# Antibody variants against the Bacillota PTS system N-acetylgalactosamine- and galactosamine-specific IIA component

Target sequence: MKRVVVMGHGGYAQGIKSNLEMIVGLPPHMYFIDLTKEDDLSDLKRKVDQLLQDFSGDDVLFACDLLGASPFRVAAEICAHHPGKYYTVAGLNTMAFLELSIVEDRTLSIEALANRAVESTKTAVARFPE

Starting antibody Fv, numbered sequentially along each chain: VH: QVQLQESGPGLVKPSETLSLTCTVSGFTFGIDLFHWVRQAPGKGLEWLGVILLTGVSNYNTPFTSRLTISVDTSKNQFSLKLSSVTAADTAVYYCARLDSIPLLHWGQGTLVTVSS VL: EIVLTQSPDFQSVTPKEKVTITCRASQSVRDSLHWYQQKPDQSPKLLIKHATTLLSGIPSRFSGSGSGTDFTLTINSLEAEDAATYYCQQRPTTLWTFGQGTKLEIK

Structure prediction before any mutation:
Amino acid sequence: MKRVVVMGHGGYAQGIKSNLEMIVGLPPHMYFIDLTKEDDLSDLKRKVDQLLQDFSGDDVLFACDLLGASPFRVAAEICAHHPGKYYTVAGLNTMAFLELSIVEDRTLSIEALANRAVESTKTAVARFPE
Amino acid sequence: QVQLQESGPGLVKPSETLSLTCTVSGFTFGIDLFHWVRQAPGKGLEWLGVILLTGVSNYNTPFTSRLTISVDTSKNQFSLKLSSVTAADTAVYYCARLDSIPLLHWGQGTLVTVSS
Amino acid sequence: EIVLTQSPDFQSVTPKEKVTITCRASQSVRDSLHWYQQKPDQSPKLLIKHATTLLSGIPSRFSGSGSGTDFTLTINSLEAEDAATYYCQQRPTTLWTFGQGTKLEIK
Repeated sequence: MKRVVVMGHGGYAQGIKSNLEMIVGLPPHMYFIDLTKEDDLSDLKRKVDQLLQDFSGDDVLFACDLLGASPFRVAAEICAHHPGKYYTVAGLNTMAFLELSIVEDRTLSIEALANRAVESTKTAVARFPE
Repeated sequence: QVQLQESGPGLVKPSETLSLTCTVSGFTFGIDLFHWVRQAPGKGLEWLGVILLTGVSNYNTPFTSRLTISVDTSKNQFSLKLSSVTAADTAVYYCARLDSIPLLHWGQGTLVTVSS
Repeated sequence: EIVLTQSPDFQSVTPKEKVTITCRASQSVRDSLHWYQQKPDQSPKLLIKHATTLLSGIPSRFSGSGSGTDFTLTINSLEAEDAATYYCQQRPTTLWTFGQGTKLEIK
């Protein structure tokens, strides 16, 4: 089964959750963890480790707010111990999260899903006027 | 303002492919979700699948081997193809649009009969 | 997979009565449960979204309640025009699921 774990600072993950709840409803394969003002790095690691205990044998995509920041580094360290099964991306926008909310478990590998999410974000970035 | 209209042949022979199109008027851009739902005579509603304008789709489990949903953005059209049909696939087929507000808009439905 | 089970499957009703239809989900759907009305030869019509929110233009005699696994649609004073089949639907997955339907007929 494929799981998506959204991670960020403050209320980032909860904000993405709120967006998705309004637009499509809350997907059961998506999870939301924030590094809050009260958390240190060990608190974040503990939250993530507790969540992953339920995902034995599953593929996981972490989607973090900021490339290279603490949520991303925690995710990247975990991915290094799960080659081919866990991936992490950063800086996705709402279009990418919307696609992740409806993607069927059977159609793409977790690596392909990570690549598509990055490309969908790049494609959906624009300004007006041009 | 948004209207959906299903179109396609009303009669399909067994083992052939059922092909339907949903034409969306008033649509120019969006993150809308487009669904196909069917209803066999005297039966309940059965969800078939969903597609985004980006082409990302998902299907109800029983249909994953037979069902293809696609989009043609140049014509504002969403298509359904169901292969290897039997009499059990006789139904009224609806397209439906969930917009970003969100509001749900249904087409009128079109009856497809699978018969020799 | 989430299964929605409605009760009753069929009910013969008298105008002005209070009518209650239930929907039970096989696992929690929180408030992501919606109610539809379908009259013969018509497309389904959304009545209530997110378990309790009545859509604009729907008569106030309709109401919804519940969360989690147990949900109720109530018609507080039935009108003859309310004879229809009613469906519950869940959306918290990428898959829509409908209940089997509840048909109301006027006595």

All structures and outcomes here are computed predictions rather than measurements, so real binding may differ.

## 1. Heavy I31A and V56N

This variant shortens heavy Ile31 in CDR-H1 and makes heavy Val56 in CDR-H2 polar. Neither has assignable contacts, because the starting design cannot be placed reliably on the target.

The calculation disfavors the pair relative to the start. Its placement is also uncertain, so contacts cannot explain why.

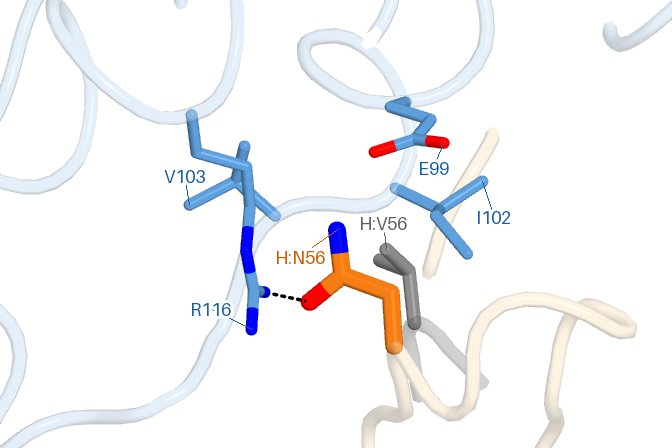
Heavy V56N, with the old side chain in gray, the new one in orange, and target Glu99, Ile102, Val103 and Arg116 in blue. Each close-up shows one of several predicted models, with close polar atoms joined by dashes; the text counts only contacts that most of the models share.

## 2. Heavy V56D and light T93F

Heavy Val56 takes a negative charge, and light Thr93 in CDR-L3 becomes aromatic. Their original partners are unknown.

This variant is disfavored against the start. No dependable binding geometry emerges, and the effects of charge and bulk cannot be separated.

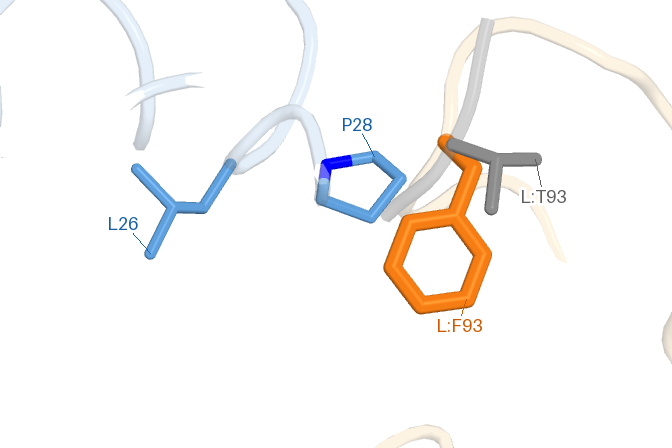
Light T93F with target Leu26 and Pro28.

## 3. Heavy I31H and L52D, light S32K

Hydrophobic heavy Ile31 and Leu52 become histidine and aspartate, while light Ser32 in CDR-L1 becomes a positively charged lysine. Again, there are no trustworthy starting contacts.

The calculation favors the start over this combination, whose position on the target remains unresolved.

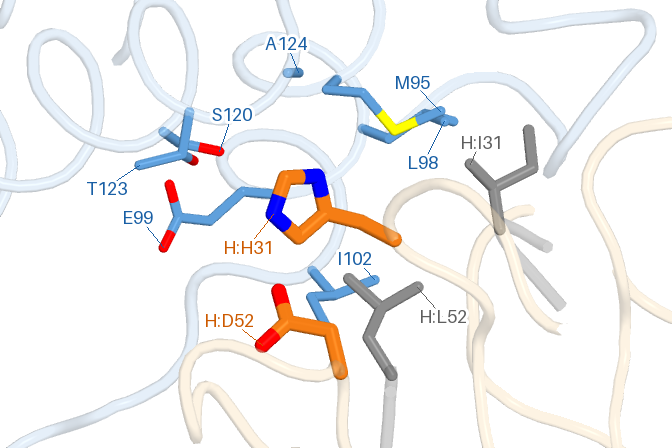
Heavy L52D and I31H with target residues including Met95, Leu98, Glu99 and Ile102.

## 4. Heavy V56N and light T93A

Asparagine again replaces heavy Val56, this time with light Thr93 trimmed to alanine. What the old side chains touch is undetermined.

The pair is disfavored and yields no reliable structure, leaving the start as the best design so far.

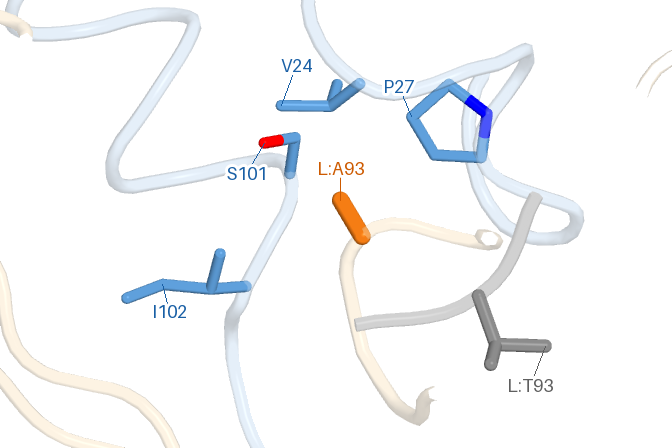
Light T93A with target Val24, Pro27, Ser101 and Ile102, the old binder overlaid on the new pose.

## 5. Light P92Y

Tyrosine replaces light Pro92, a rigid CDR-L3 residue with no assignable partners in the start.

The calculation strongly favors this mutation, making it the best design so far. The complex is now predicted with confidence. Light Tyr92 rests against target Glu21 and Leu26, and its backbone hydrogen-bonds to the backbone of target Leu26.

Proline restricts loop shape and lacks a backbone NH, so removing it plausibly lets CDR-L3 pair with the target loop. The aromatic ring probably adds useful packing too.

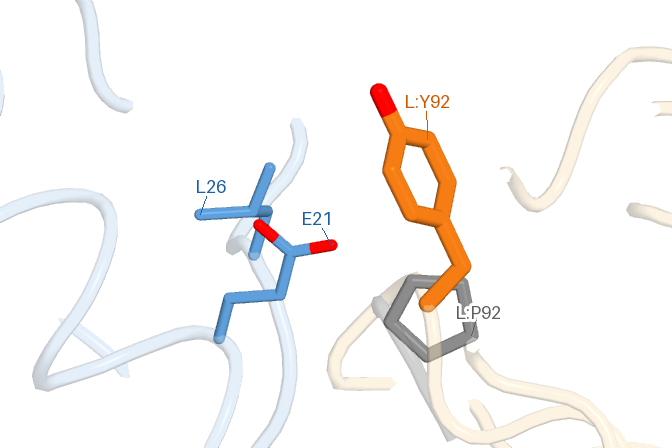
Light P92Y with target Glu21 and Leu26, the old binder overlaid on the new pose.

## 6. Heavy L52D and T54I, light R30K

Heavy Leu52 and Thr54 both lie against target Glu99, and the threonine hydrogen-bonds to it. Light Arg30 in CDR-L1 forms a salt bridge with target Glu21 while sitting near the positive target Lys17.

This set is strongly disfavored, and the antibody can no longer be placed reliably. A likely cause is that aspartate brings a negative charge toward target Glu99 just as isoleucine removes its hydroxyl partner. The lysine keeps the original charge but may also contribute.

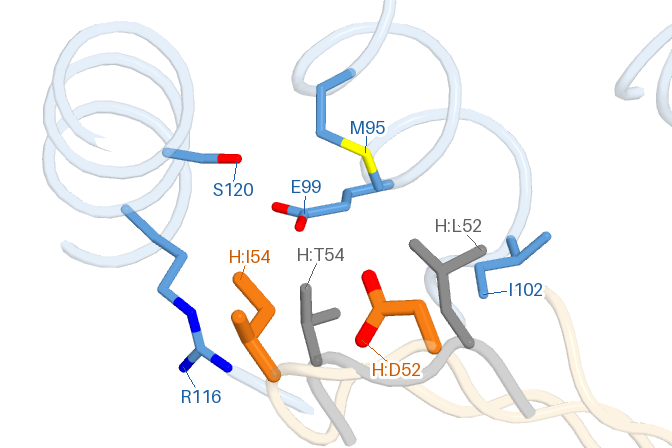
Heavy T54I and L52D with target residues including Met95, Glu99, Ile102 and Arg116.

## 7. Heavy N58R and P102E, light Y92F

Heavy Asn58 in CDR-H2 contacts target Ile102 and Glu104 and hydrogen-bonds to the backbone of the former. Heavy Pro102 in CDR-H3 meets target Met22, and light Tyr92 touches target Glu21 and Leu26.

The calculation disfavors the combination. Heavy Arg58 and Glu102 preserve the old contacts, while light Phe92 keeps those with target Leu26 but loses Glu21. Among other shifts, heavy Ser57 loses its backbone hydrogen bond to target Glu104. The missing tyrosine hydroxyl or the new charges beside hydrophobic residues could be responsible.

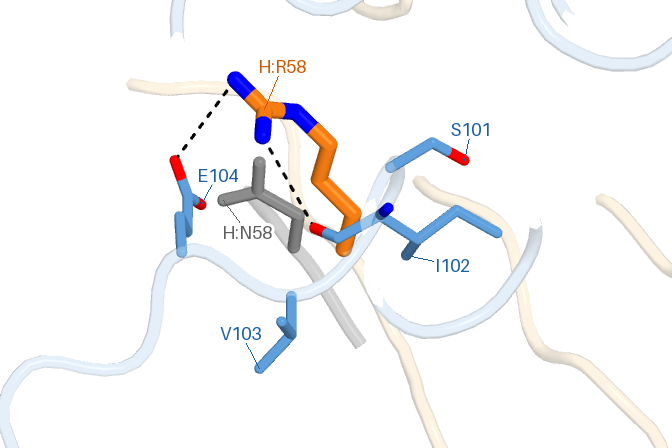
Heavy N58R with target Ser101, Ile102, Val103 and Glu104.

## 8. Light R91Q

Light Arg91 in CDR-L3 only grazes target Glu21, Val24 and Gly25. Its replacement, glutamine, is shorter and neutral.

The mutation is neither favored nor disfavored, so the best design so far is unchanged. Light Gln91 hydrogen-bonds to the backbone of target Glu21 and Met22, and heavy Leu52 reaches target Leu98. However, heavy Leu33 loses target Ile102, and heavy Ser57 loses its backbone bond to target Glu104. The gains and losses may roughly cancel.

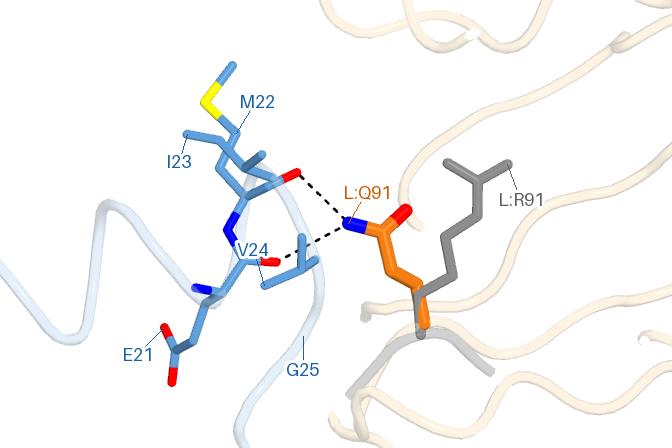
Light R91Q with target Glu21 through Gly25.

## 9. Heavy L98S and light R91Q

Heavy Leu98 in CDR-H3, which just brushes target Ile23, becomes serine. The loosely engaged light Arg91 again becomes glutamine.

Together they are favored by the calculation, and both are carried forward. Heavy Ser98 makes no lasting target contact. Light Gln91 bonds to the backbone of target Glu21 and Met22, and both it and light Trp96 now press against target Val24. Some heavy-chain contacts with target Ile102 and Glu104 are lost.

Since light R91Q alone makes little difference, the serine matters in this background. It may act indirectly, letting the neighboring loops settle around target Val24.

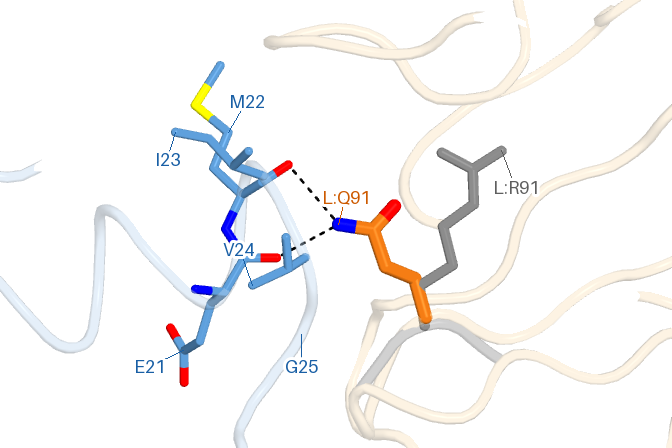
Light R91Q with target Glu21, Met22, Ile23, Val24 and Gly25.

## 10. Heavy V56S and light Q91R

Heavy Val56 nestles among target Glu99, Ile102 and Val103. Light Gln91 holds the backbone of target Glu21 and Met22 and touches Val24.

The calculation disfavors this variant. Heavy Ser56 hydrogen-bonds to target Glu99 and Arg116, and light Arg91 bonds to the backbone of target Met22 and Ile23 while contacting Ile23 and Val24. New polar bonds may not repay the lost valine packing, although the restored arginine could also be the cost.

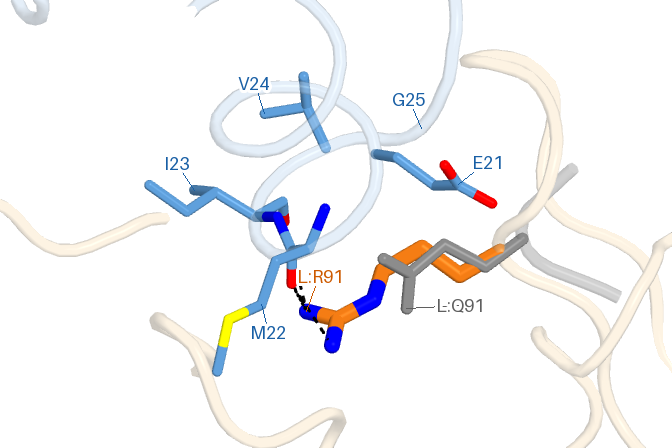
Light Q91R with target Glu21 through Gly25.

## 11. Heavy D32N, L53Q and N58L

Heavy Asp32 in CDR-H1 and Leu53 in CDR-H2 have no persistent target contacts. Heavy Asn58 touches target Ile102 but no longer hydrogen-bonds to it.

This combination is favored and becomes the best design so far. Heavy Leu58 lies against target Ile102, heavy Gln53 skims target Met95, and heavy Asn32 stays unengaged. Heavy Ile31 gains packing with target Ile23, while heavy Leu52 loses it with target Ile102, and light Trp96 with target Val24.

Leucine plausibly suits its hydrophobic neighbor, and removing an aspartate may help near an acidic surface. No single mutation can be credited.

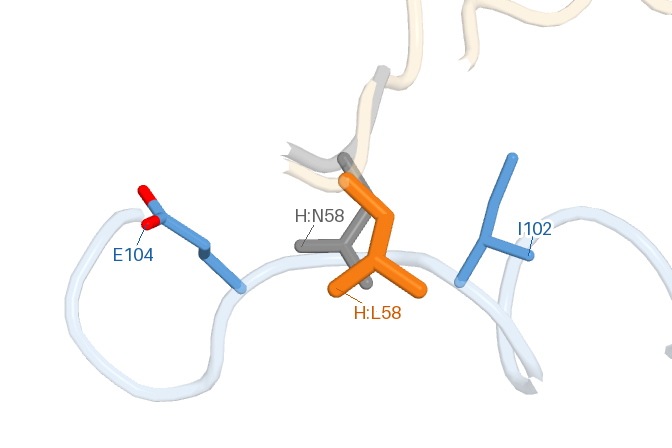
Heavy N58L with target Ile102 and Glu104.

## 12. Heavy S57A and light W96T

Heavy Ser57 makes glancing contact with target Ile102, Val103 and Glu104. Light Trp96 in CDR-L3 hydrogen-bonds to the backbone of target Val24.

The pair is disfavored by the calculation. Heavy Ala57 remains peripheral, and light Thr96 has no stable target contact. Light Gln91 also trades its backbone partners, target Glu21 and Met22, for Ile23. This suggests that the large indole both supplies a bond and helps position its neighbor.

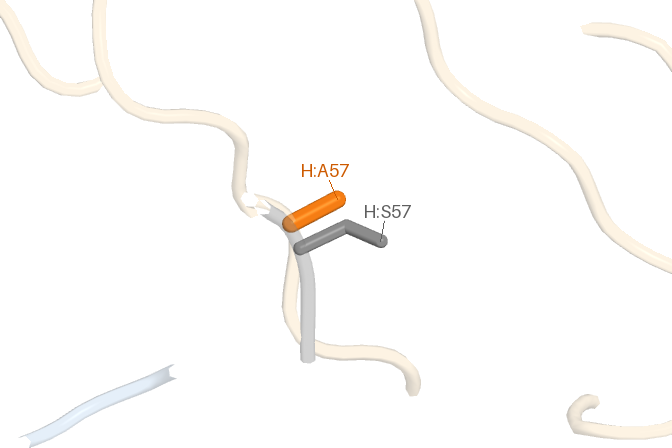
Heavy S57A, with no target residue near enough to be drawn.

## 13. Heavy S57R, L58Y and Y59L

In this stretch of CDR-H2, heavy Leu58 sits against target Ile102. Heavy Ser57 lightly touches target Ile102 through Glu104, and heavy Tyr59 just reaches target Glu104.

The calculation disfavors these mutations. Heavy Tyr58 contacts target Ile102 and Glu104, while its new neighbors stay marginal. Light Trp96 regains packing with target Val24, but heavy Ile31 loses target Ile23. That loss may matter, though the contacts give no clear explanation.

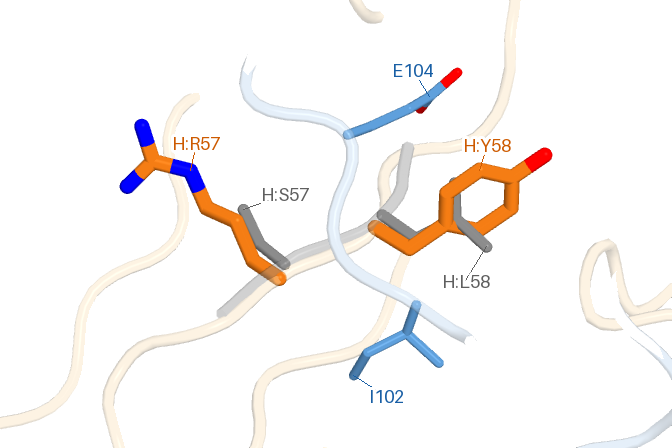
Heavy L58Y and S57R with target Ile102 and Glu104.

## 14. Heavy L52N and T54Y

Heavy Leu52 covers target Leu98 and Glu99, and heavy Thr54 touches and hydrogen-bonds to that same glutamate.

This variant is disfavored. Heavy Asn52 takes over hydrogen bonding to target Glu99 but lacks the leucine's packing, and heavy Tyr54 lies against target Met95 instead. Heavy Leu33 also loses target Val24. Keeping a bond to the glutamate apparently cannot make up for the altered packing around it.

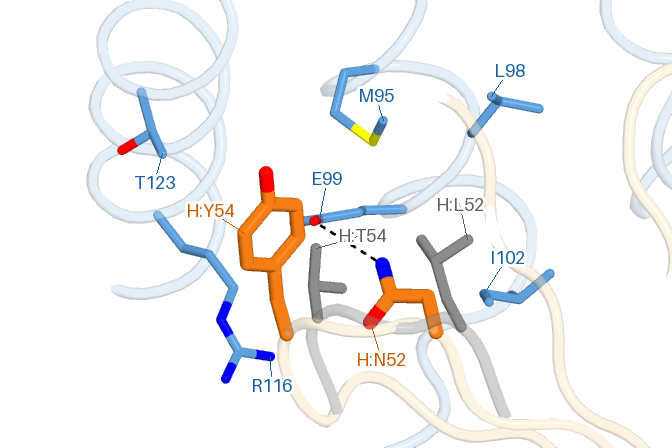
Heavy T54Y and L52N with target residues including Met95, Leu98, Glu99 and Ile102.

## 15. Light T93V

Light Thr93 sits at the fringe of target Val24, Gly25 and Leu26. Valine keeps its branched shape but swaps the hydroxyl for a methyl.

Valine is disfavored by the calculation. The same faint contacts remain, so they do not explain the result. The hydroxyl may help with solvation or loop shape.

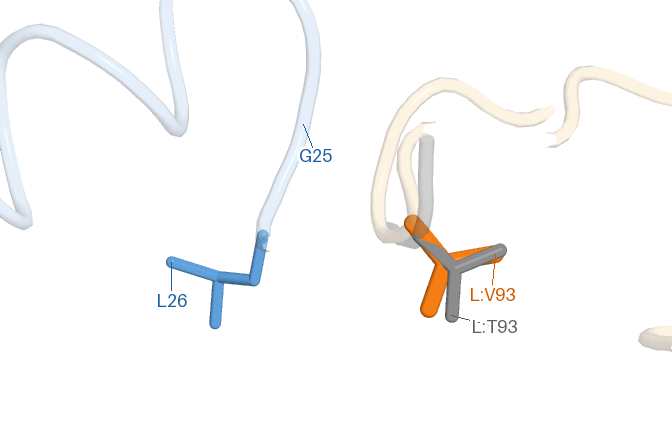
Light T93V with target Gly25 and Leu26.

## 16. Heavy I31T, V56I and L58I

Heavy Ile31 spans target Ile23 and Leu98. Heavy Val56 contacts target Glu99, Ile102 and Val103, and heavy Leu58 meets target Ile102.

The calculation disfavors the set. Heavy Ile56 extends to target Arg116 and heavy Ile58 to target Glu104, while heavy Leu52 and light Thr94 gain target Ile102. Heavy Thr31, however, only grazes target Met95 and Leu98. Losing the hydrophobic bridge made by heavy Ile31 may outweigh the additions.

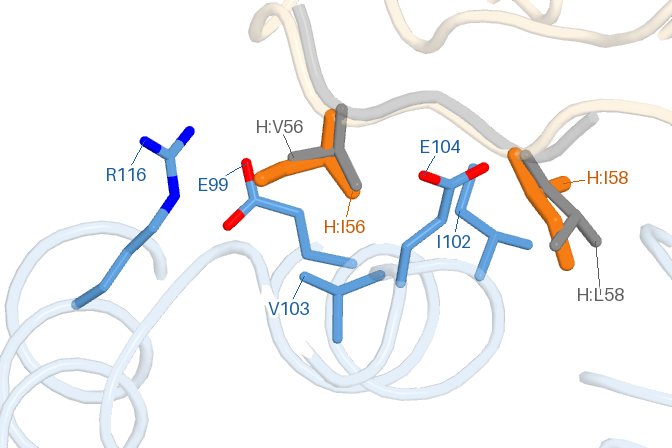
Heavy V56I and L58I with target Glu99, Ile102, Val103, Glu104 and Arg116.

## 17. Heavy L58S and I101G

Heavy Leu58, which rests on target Ile102, shrinks to serine. Heavy Ile101 in CDR-H3, with no consistent target partner, becomes glycine.

The pair is disfavored. Heavy Ser58 touches target Ile102 and Glu104 and hydrogen-bonds to the latter, while heavy Gly101 brushes target Met22 and Ile23. Less hydrophobic burial or a floppier CDR-H3 could account for the result.

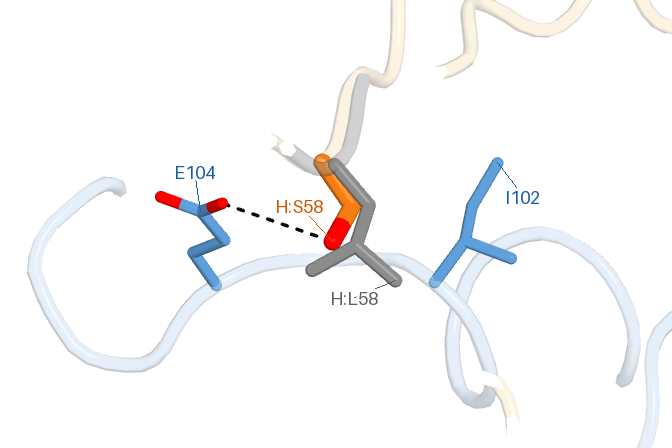
Heavy L58S with target Ile102 and Glu104.

## What the predictions favor against this target

The best design overall is variant 11, which the calculation strongly favors over the start. It carries heavy D32N, L53Q, N58L and L98S, plus light R91Q and P92Y.

Its sequence: VH: QVQLQESGPGLVKPSETLSLTCTVSGFTFGINLFHWVRQAPGKGLEWLGVILQTGVSLYNTPFTSRLTISVDTSKNQFSLKLSSVTAADTAVYYCARSDSIPLLHWGQGTLVTVSS VL: EIVLTQSPDFQSVTPKEKVTITCRASQSVRDSLHWYQQKPDQSPKLLIKHATTLLSGIPSRFSGSGSGTDFTLTINSLEAEDAATYYCQQQYTTLWTFGQGTKLEIK

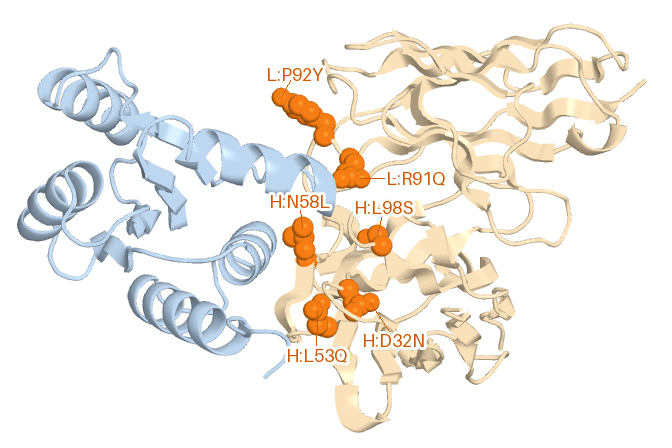
The whole final complex, with the target in pale blue, the binder in pale orange, and side chains that differ from the start as orange spheres.

On the light chain, the predictions favor a CDR-L3 that hydrogen-bonds to the target's backbone. The clearest evidence is for tyrosine over proline at light position 92, where it pairs with and lies against target Leu26. Light Gln91, favored together with the small heavy Ser98, bonds to target Glu21 and Met22, and light Trp96 bonds to target Val24. Light Thr94 adds packing against target Val24 and Pro27, while light Arg30 supplies a positive partner for target Glu21.

On the heavy chain, they favor mostly aliphatic side chains. Heavy Ile31 meets target Ile23 and Leu98, and heavy Leu33 meets target Val24. Heavy Leu52, Val56 and Leu58 together cover target Leu98, Glu99, Ile102 and Val103. Among them, heavy Thr54 offers a small hydroxyl partner to target Glu99.

The predictions argue against polar or charged replacements at heavy positions 31, 52 and 56, and against giving up heavy Thr54, light Trp96 or light Thr93. Only the last is tested alone, so the other warnings rest on combined mutations. Extra hydrogen bonds are no guarantee of better predicted binding, especially where they come at the expense of hydrophobic packing.